The target is a phosphopantetheine-binding protein from the Terrabacteria group.

Target sequence: MNIPANTDAVRAYERLLVGLARAAGRQEQDRVLIETPLRDLGFESVSLVALYGAVERALGMEWSETVPQEALRSIAAMAVYLAETEGMPS

Starting nanobody, numbered sequentially along the chain: QVQLQESGGGLVQPGGSLRLSCAASGSISSMNFLGWYRQDPGKGRELVALINSGDNTIYAGSVKGRFTISRDNAKNTVYLEMSSLKPEDTAVYYCNALRFPGFGSAEEFWGQGTQVTVSS

Predicted structure:
Amino acid sequence: MNIPANTDAVRAYERLLVGLARAAGRQEQDRVLIETPLRDLGFESVSLVALYGAVERALGMEWSETVPQEALRSIAAMAVYLAETEGMPS
Amino acid sequence: QVQLQESGGGLVQPGGSLRLSCAASGSISSMNFLGWYRQDPGKGRELVALINSGDNTIYAGSVKGRFTISRDNAKNTVYLEMSSLKPEDTAVYYCNALRFPGFGSAEEFWGQGTQVTVSS
Repeated sequence: MNIPANTDAVRAYERLLVGLARAAGRQEQDRVLIETPLRDLGFESVSLVALYGAVERALGMEWSETVPQEALRSIAAMAVYLAETEGMPS
Repeated sequence: QVQLQESGGGLVQPGGSLRLSCAASGSISSMNFLGWYRQDPGKGRELVALINSGDNTIYAGSVKGRFTISRDNAKNTVYLEMSSLKPEDTAVYYCNALRFPGFGSAEEFWGQGTQVTVSS
């Protein structure tokens, strides 16, 4: 099921992920945090793993081994992915 | 419609402690996330603490080890225990609840905020 990029769920996940990025010390405006690739915000290999782990802990989930790399590139992409996958029955 | 109301804010000296409470008018057990945010004048709200339906917690780095989020589903209440308070913790603190019913929907509720002022 494809969920449009601007649904209520996508926007809510974006806000949650902005919160997690700010918790890790990123202070950019929300639009910059959402749209900018994580590497360009100063997330490096260790801090990327820490951010992905924070998401897993917050949502009570594990990232799939098959998750597309594009989905992990930015908060905007992650929000779409989470909105699409967290609404699926287990 | 769930309504959230914060209480427990106030003036406290550096190093002091406060307990914030957030009373919900409906069940919090169905919420995917419950959290506390804070806001300085002229800035956006920043995440302070988050708790999910499975009691996993996340804290902002600046409060880790000093603040504890918890909930009591029977009382429909979320708590923030704050200790070792610093002047930089001064802010309006907001309670937040978030539920994802599915199919692109989200239900989000905010309280009106409670002022915490840490000053000598």

All structures and binding effects here were computed, and none should be taken as an experimental result.

## Mutant 1: Asn56Asp/Phe100Gly

For binding to the target, Asn56Asp/Phe100Gly was predicted to be very harmful. In the starting design, our first reference, CDR2's Asn56 lay against target Arg57, and CDR3's Phe100 covered target Ala9, Ala12 and Tyr13. The mutant could not be placed reliably. Stripping the ring from that nonpolar helical patch was a plausible cause, though the aspartate may have contributed.

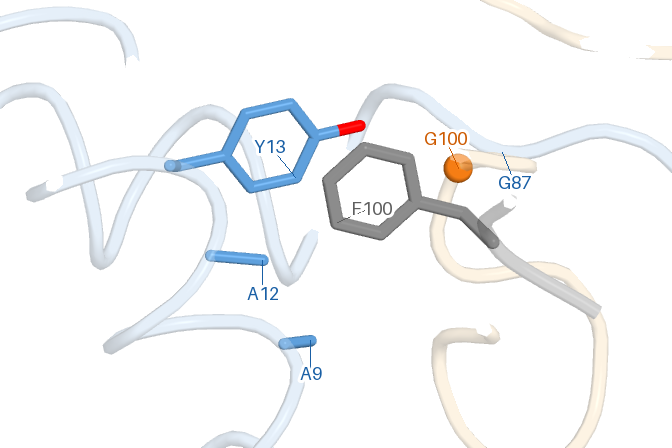
Phe100Gly beside target Ala9, Ala12 and Tyr13, with the old side chain gray, the new one orange and target residues blue. Throughout, dashed lines are the polar contacts of just the one model drawn; a bond that most other predictions lack is treated as absent in the text.

## Mutant 2: Ile58Val/Gly102Asn

The Ile58Val/Gly102Asn variant was a better predicted binder than the reference, and replaced it. In CDR2, the shorter Val58 kept target Arg57 and Ala58 but gave up Leu20 and Ala54. In CDR3, Asn102 grazed target Gly87 and Pro89, where glycine had made no lasting contact. The pose shifted, bringing binder Leu47 onto target Leu20 and binder Phe103 onto target Ile3 and Glu84, so the gain may have come from reseating the nanobody.

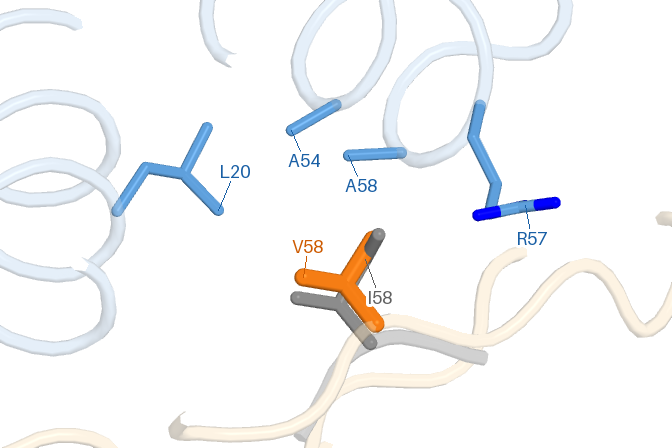
Ile58Val with target Leu20, Ala54, Arg57 and Ala58.

## Mutant 3: Asn52Glu/Val58Glu/Phe103Leu

The computed effect of Asn52Glu/Val58Glu/Phe103Leu on binding was strongly unfavorable, and no dependable pose emerged. CDR2's Asn52 had hydrogen-bonded to the backbone of target Ala58, Val58 had packed nearby, and Phe103 had touched target Ile3, Glu84 and Met88. The glutamates looked the likelier culprits, since a carboxylate cannot donate a hydrogen bond and is costly to bury.

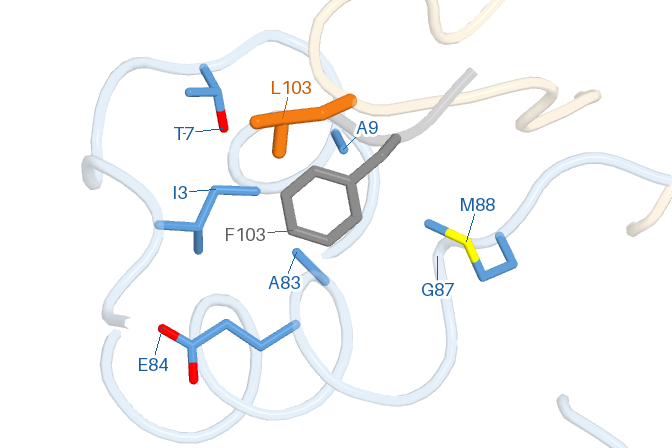
Phe103Leu, laid onto the reference pose, near target Ile3, Glu84 and Met88.

## Mutant 4: Phe103Leu/Gly104Ile

For binding, Phe103Leu/Gly104Ile was modelled as beneficial, and this mutant became the reference. Leu103 traded the phenylalanine's partners for target Met1 and Gly87. Gly104 had hydrogen-bonded, backbone to backbone, with target Ala9; Ile104 kept that bond, added one to Asp8 and packed against Thr7. A branched side chain plausibly steadied CDR3 at the start of this helix, although the swaps were not separated.

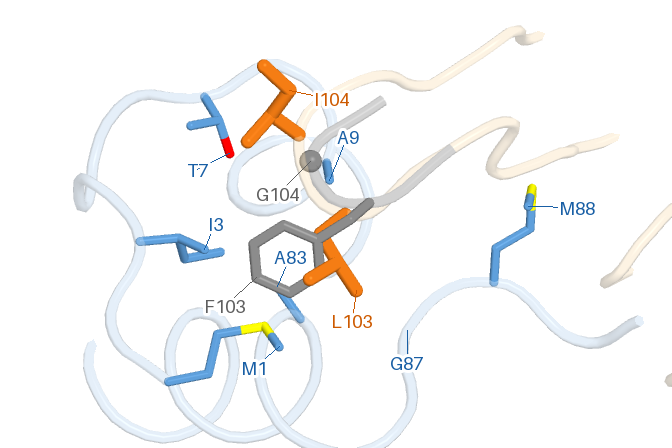
Phe103Leu/Gly104Ile with target Met1, Thr7, Ala9 and Gly87.

## Mutant 5: Asn56Ser/Pro101Leu

Against this target, Asn56Ser/Pro101Leu made a worse predicted binder than the reference. Ser56 found a hydrogen bond to the backbone of target Arg57, which asparagine had only brushed, and CDR3's Leu101 skimmed target Met88, where proline had no steady partner. Other contacts formed too, but the binder lost Val58's packing on target Leu20 and the bonds from Asn52 to target Leu59 and from framework Gly61 to target Ala23. Those losses may have outweighed the gains.

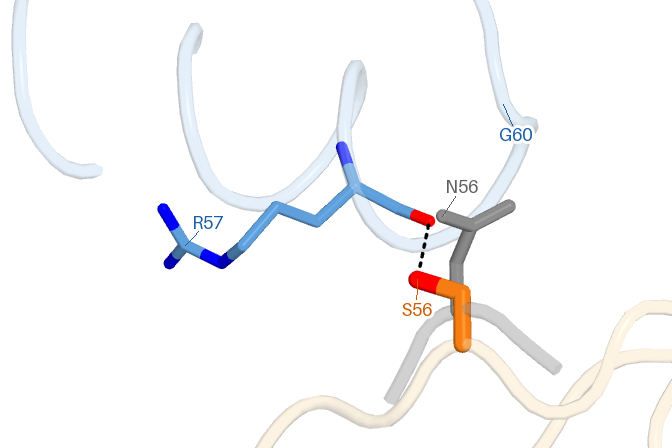
Asn56Ser beside target Arg57 and Gly60.

## Mutant 6: Phe33Val/Leu50Val/Leu103Thr

The predicted effect of Phe33Val/Leu50Val/Leu103Thr on binding was favorable, and all three swaps entered the reference. CDR1's Val33 kept target Leu16 but released Leu59, CDR2's Val50 moved from target Leu16 to Ala58, and Thr103 kept target Gly87 without Met1. Smaller side chains may have let CDR2 settle against the target: binder Asn56 now packed on Arg57, Val58 reached Ala54, and Asn52 bonded to the backbone of Arg57 instead of Ala58 and Leu59.

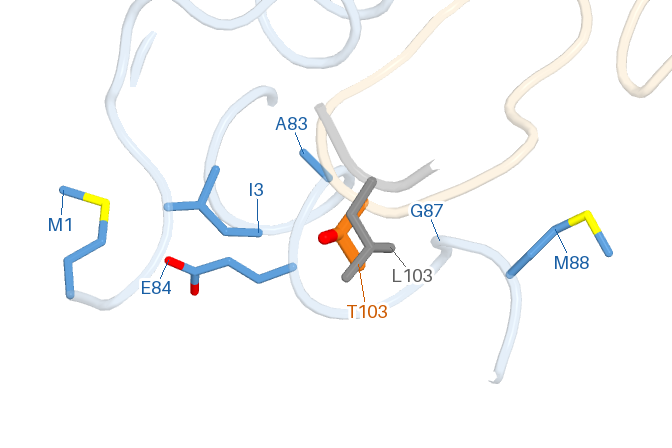
Leu103Thr near target Met1 and Gly87.

## Mutant 7: Val50Trp/Ser105Met

For binding, Val50Trp/Ser105Met was predicted to be severely harmful. The nanobody adopted a different pose, with Trp50 on target Gly19 and Leu20 rather than Ala58. Met105 lay on target Glu86, whereas the serine had skirted Asp8 and Ala9. The indole was probably too bulky for the valine's place, though the methionine could also have driven the move.

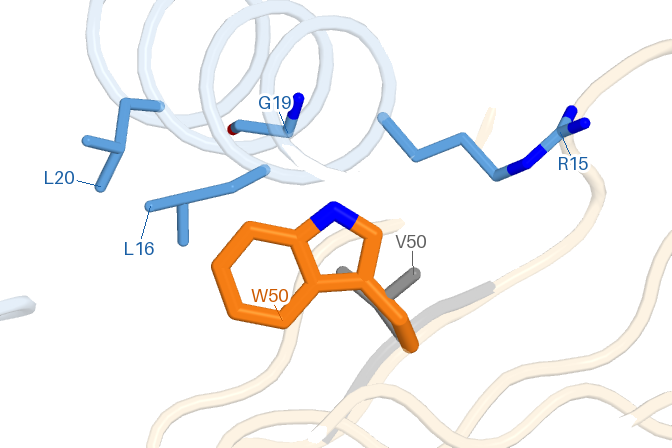
Val50Trp with target Leu16, Gly19 and Leu20, the old binder laid onto the new pose.

## Mutant 8: Asn56Ser/Leu98Ile

The Asn56Ser/Leu98Ile variant was about as good a predicted binder as the reference, which stayed in place. Ser56 packed against target Arg57 as asparagine had, and CDR3's Ile98 lost only a glancing contact with target Ala12. Serine's acceptability here cast suspicion on Pro101Leu in mutant 5, although the backgrounds differed.

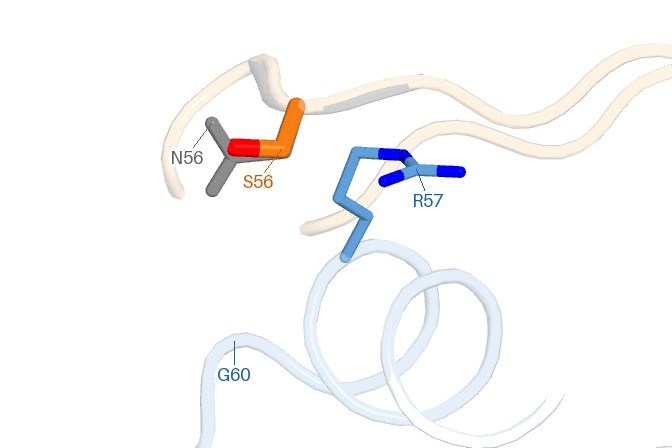
Asn56Ser with target Arg57 and Gly60.

## Mutant 9: Val33Phe/Phe100Leu

The modelled effect of Val33Phe/Phe100Leu on binding was strongly unfavorable. Phe33 reached target Ala58 and Leu59 as well as Leu16, but Leu100 held only target Tyr13, leaving Ala9 and Ala12. Binder Val50 also came off target Ala58, and Gly61 lost its bond to target Ala23. Leucine apparently could not span the patch as a flat ring did, and the bulk at position 33 may have crowded Val50.

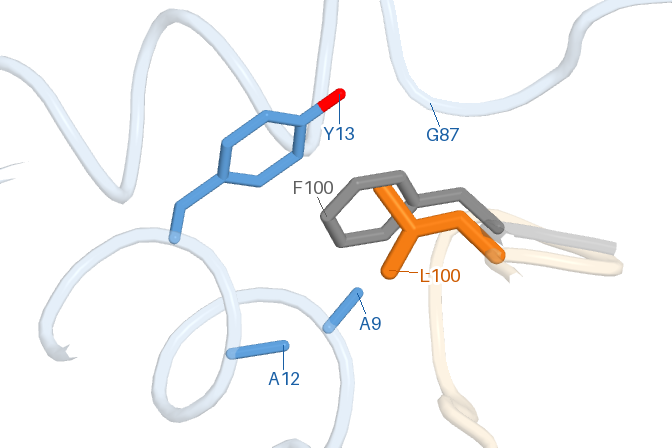
Phe100Leu with target Ala9, Ala12 and Tyr13.

## Mutant 10: Phe100Leu/Asn102Tyr/Ile104Gly

For binding, Phe100Leu/Asn102Tyr/Ile104Gly was computed to be very harmful. Leu100 again retained only target Tyr13, while Gly104 lost both the packing on target Thr7 and the backbone bonds to Asp8 and Ala9. Tyr102 packed on target Met88 and Pro89, where asparagine had merely grazed Ala9 and Gly87, but this seemed poor compensation for loosening CDR3's hold on the helix.

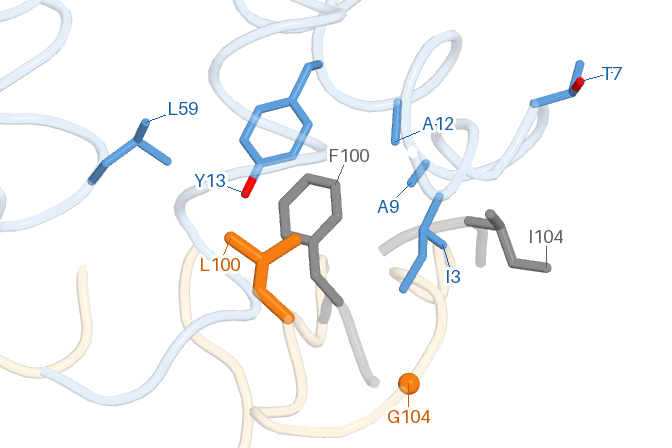
Phe100Leu/Ile104Gly with target Thr7, Ala9, Ala12 and Tyr13.

## Mutant 11: Val50Thr/Thr103Leu

The Val50Thr/Thr103Leu variant was a far worse predicted binder than the reference. Thr50 made only faint contact with target Ala58 and Leu16, and Leu103 only brushed the region around target Gly87. Binder Val33, Val58 and Ile104 lost target Leu16, Ala54 and Thr7, respectively. Since an earlier reference had accommodated Leu103, the likelier trouble was threonine, which matches valine in shape but brought a hydroxyl to a nonpolar surface.

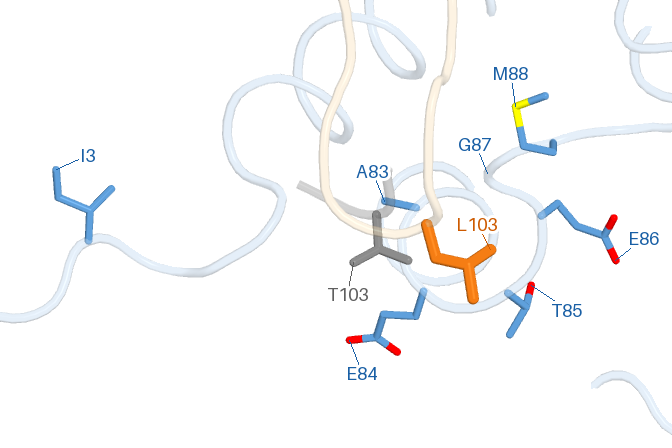
Thr103Leu near target Ala83, Gly87 and Met88.

## Mutant 12: Phe100Arg/Asn102Asp

The computed effect of Phe100Arg/Asn102Asp on binding was heavily unfavorable. Neither new residue held the target, so the ring's packing on target Ala9, Ala12 and Tyr13 disappeared. The pose shifted, and binder Val33 and Val50 left target Leu16 and Ala58. A flexible, charged arginine was presumably a poor match for the patch that phenylalanine had covered.

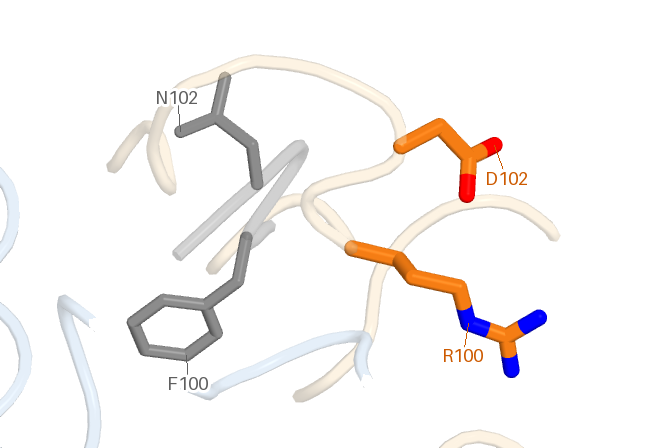
Phe100Arg/Asn102Asp, the old binder laid onto the new pose, with no target residue near enough to draw.

## Mutant 13: Asn56Pro/Leu98His/Pro101Gly

For binding, Asn56Pro/Leu98His/Pro101Gly was predicted to be deeply harmful, and the complex had no trustworthy arrangement. Asn56 had packed on target Arg57, but Leu98 had hardly met the target and Pro101 had no regular contact, so the contacts explained little. Adding a proline to CDR2 and removing one from CDR3 may have reshaped both loops.

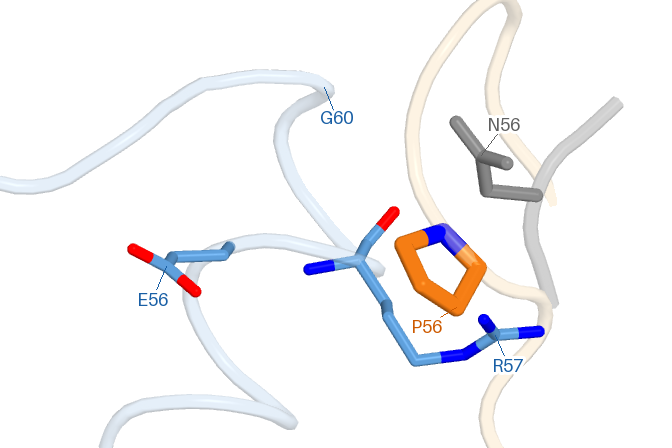
Asn56Pro, laid onto the reference pose, beside target Glu56, Arg57 and Gly60.

## Mutant 14: Phe100Tyr/Glu108Asp

The Phe100Tyr/Glu108Asp variant was a much worse predicted binder than the reference, with no reliable pose despite the conservative chemistry. Tyrosine added a hydroxyl to the ring that had covered target Ala9, Ala12 and Tyr13. Aspartate shortened the CDR3 side chain that had formed a salt bridge with target Arg15. Either could have upset a close fit.

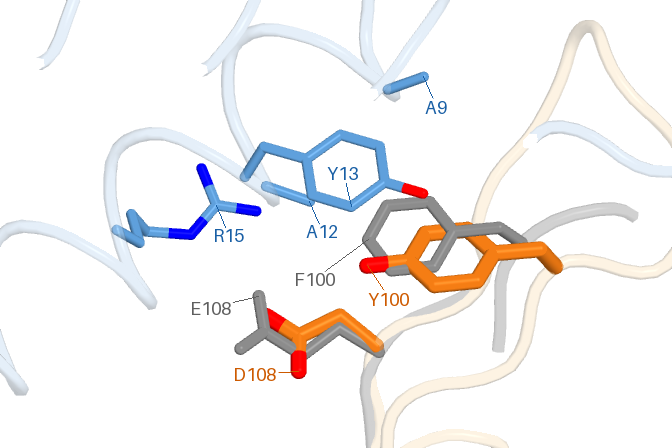
Phe100Tyr/Glu108Asp, laid onto the reference pose, with target Ala9, Ala12, Tyr13 and Arg15.

## Mutant 15: Asn52Phe/Phe100Val/Ile104Gln

The predicted effect of Asn52Phe/Phe100Val/Ile104Gln on binding was sharply unfavorable, and the nanobody's placement became uncertain. Phe52 could not reproduce asparagine's hydrogen bond to the backbone of target Arg57, Val100 offered much less surface than the ring, and Gln104 put a polar group where isoleucine had met target Thr7. The blame could not be apportioned.

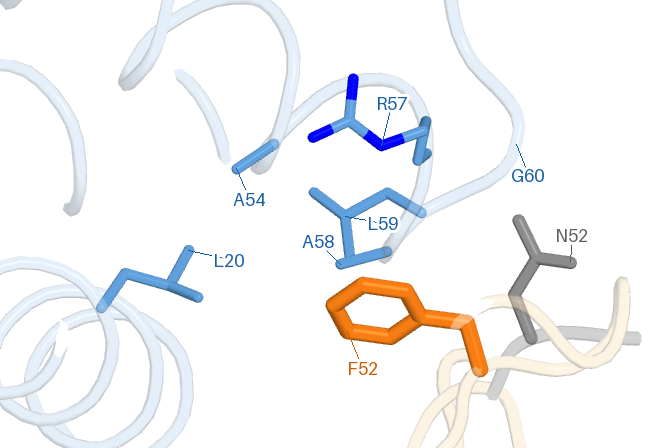
Asn52Phe near target Arg57, Ala58 and Leu59.

## Mutant 16: Asn32Leu/Ala106Val/Glu108His

For binding, Asn32Leu/Ala106Val/Glu108His was modelled as very harmful, yielding no credible pose. CDR1's Asn32 had only brushed target Ala58, and CDR3's Ala106 had lain lightly against target Asp8, Ala9 and Ala12. Removing the charge that paired Glu108 with target Arg15 was the clearest chemical loss, though the larger neighbors may also have crowded the interface.

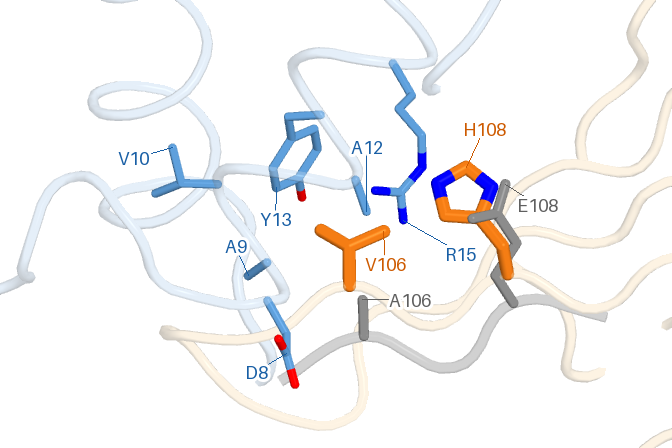
Ala106Val/Glu108His, laid onto the reference pose, with target Asp8, Ala9, Ala12 and Arg15.

## Mutant 17: Phe100Gly/Ser105Asp

The Phe100Gly/Ser105Asp variant was a far poorer predicted binder than the reference and could not be positioned with confidence. As in mutant 1, glycine removed the ring from target Ala9, Ala12 and Tyr13. Aspartate also replaced a serine lying near target Asp8, possibly adding charge repulsion.

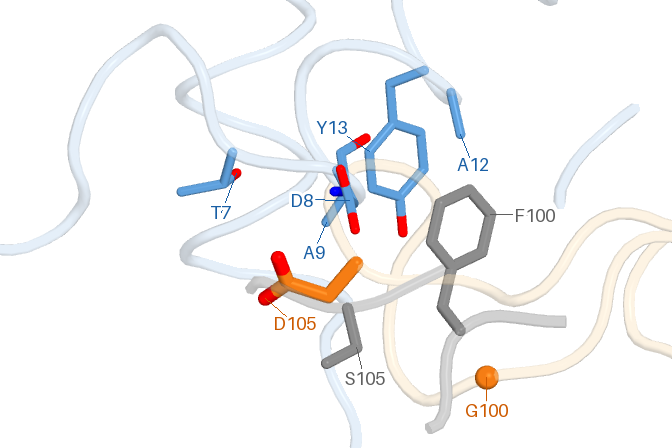
Phe100Gly/Ser105Asp, laid onto the reference pose, with target Asp8, Ala9, Ala12 and Tyr13.

## Mutant 18: Val58Ile/Ile104Gly

The computed effect of Val58Ile/Ile104Gly on binding was strongly unfavorable. Ile58 touched the same target residues as valine had: Leu20, Ala54, Arg57 and Ala58. Gly104, however, lost target Thr7, Asp8 and Ala9, the pose shifted, and binder Phe100 slipped off Ala9. Glycine had made the backbone bonds in the starting design, so isoleucine was perhaps needed to hold them in this remodelled interface.

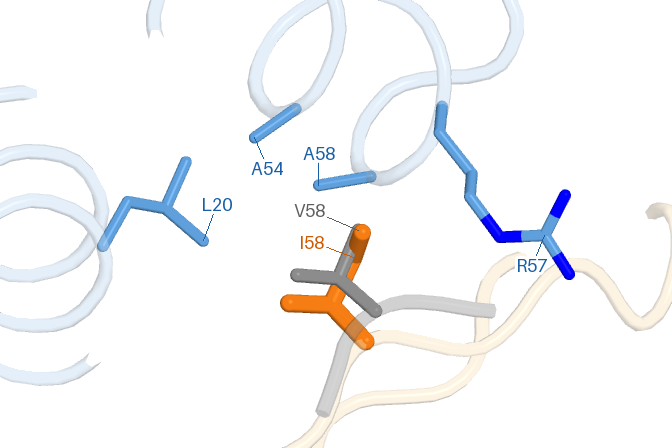
Val58Ile with target Leu20, Ala54, Arg57 and Ala58.

## What the target wants

The best design was mutant 6, carrying Phe33Val, Leu50Val, Ile58Val, Gly102Asn, Phe103Thr and Gly104Ile relative to the start. Its predicted binding was far better than the starting nanobody's, and its interface was modelled with confidence.

Final sequence: QVQLQESGGGLVQPGGSLRLSCAASGSISSMNVLGWYRQDPGKGRELVAVINSGDNTVYAGSVKGRFTISRDNAKNTVYLEMSSLKPEDTAVYYCNALRFPNTISAEEFWGQGTQVTVSS

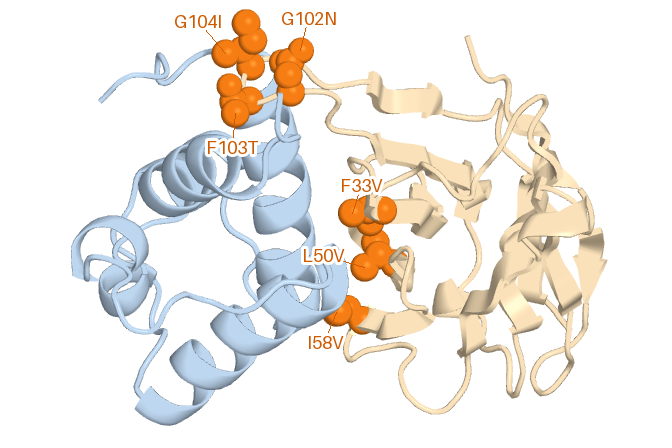
The final complex, with the target pale blue, the binder pale orange and side chains that differ from the start as orange spheres.

In CDR3, the predictions favored Phe100 across target Ala9, Ala12 and Tyr13, the branched Ile104 against target Thr7 with backbone bonds to Asp8 and Ala9, and the long, acidic Glu108 paired with target Arg15. A small Thr103 sufficed at target Gly87.

Elsewhere they favored compact nonpolar side chains: Val33 on target Leu16, Val50 on Ala58, and Val58 among Leu20, Ala54, Arg57 and Ala58. Binder Asn52 and the backbone of Thr57 supplied hydrogen bonds to target Arg57, beside which position 56 accepted asparagine or serine. Framework Leu47 met target Gly19, while binder Ala60 and Gly61 held target Ala23.

The predictions argued against replacing binder Phe100, Asn52 or Glu108, returning position 104 to glycine, putting tryptophan or a polar group at 50, or burying charge at 58. Every mutant that replaced Phe100 fared far worse, making it the best-supported preference, but because swaps always came in combination, each single-residue preference remained an inference.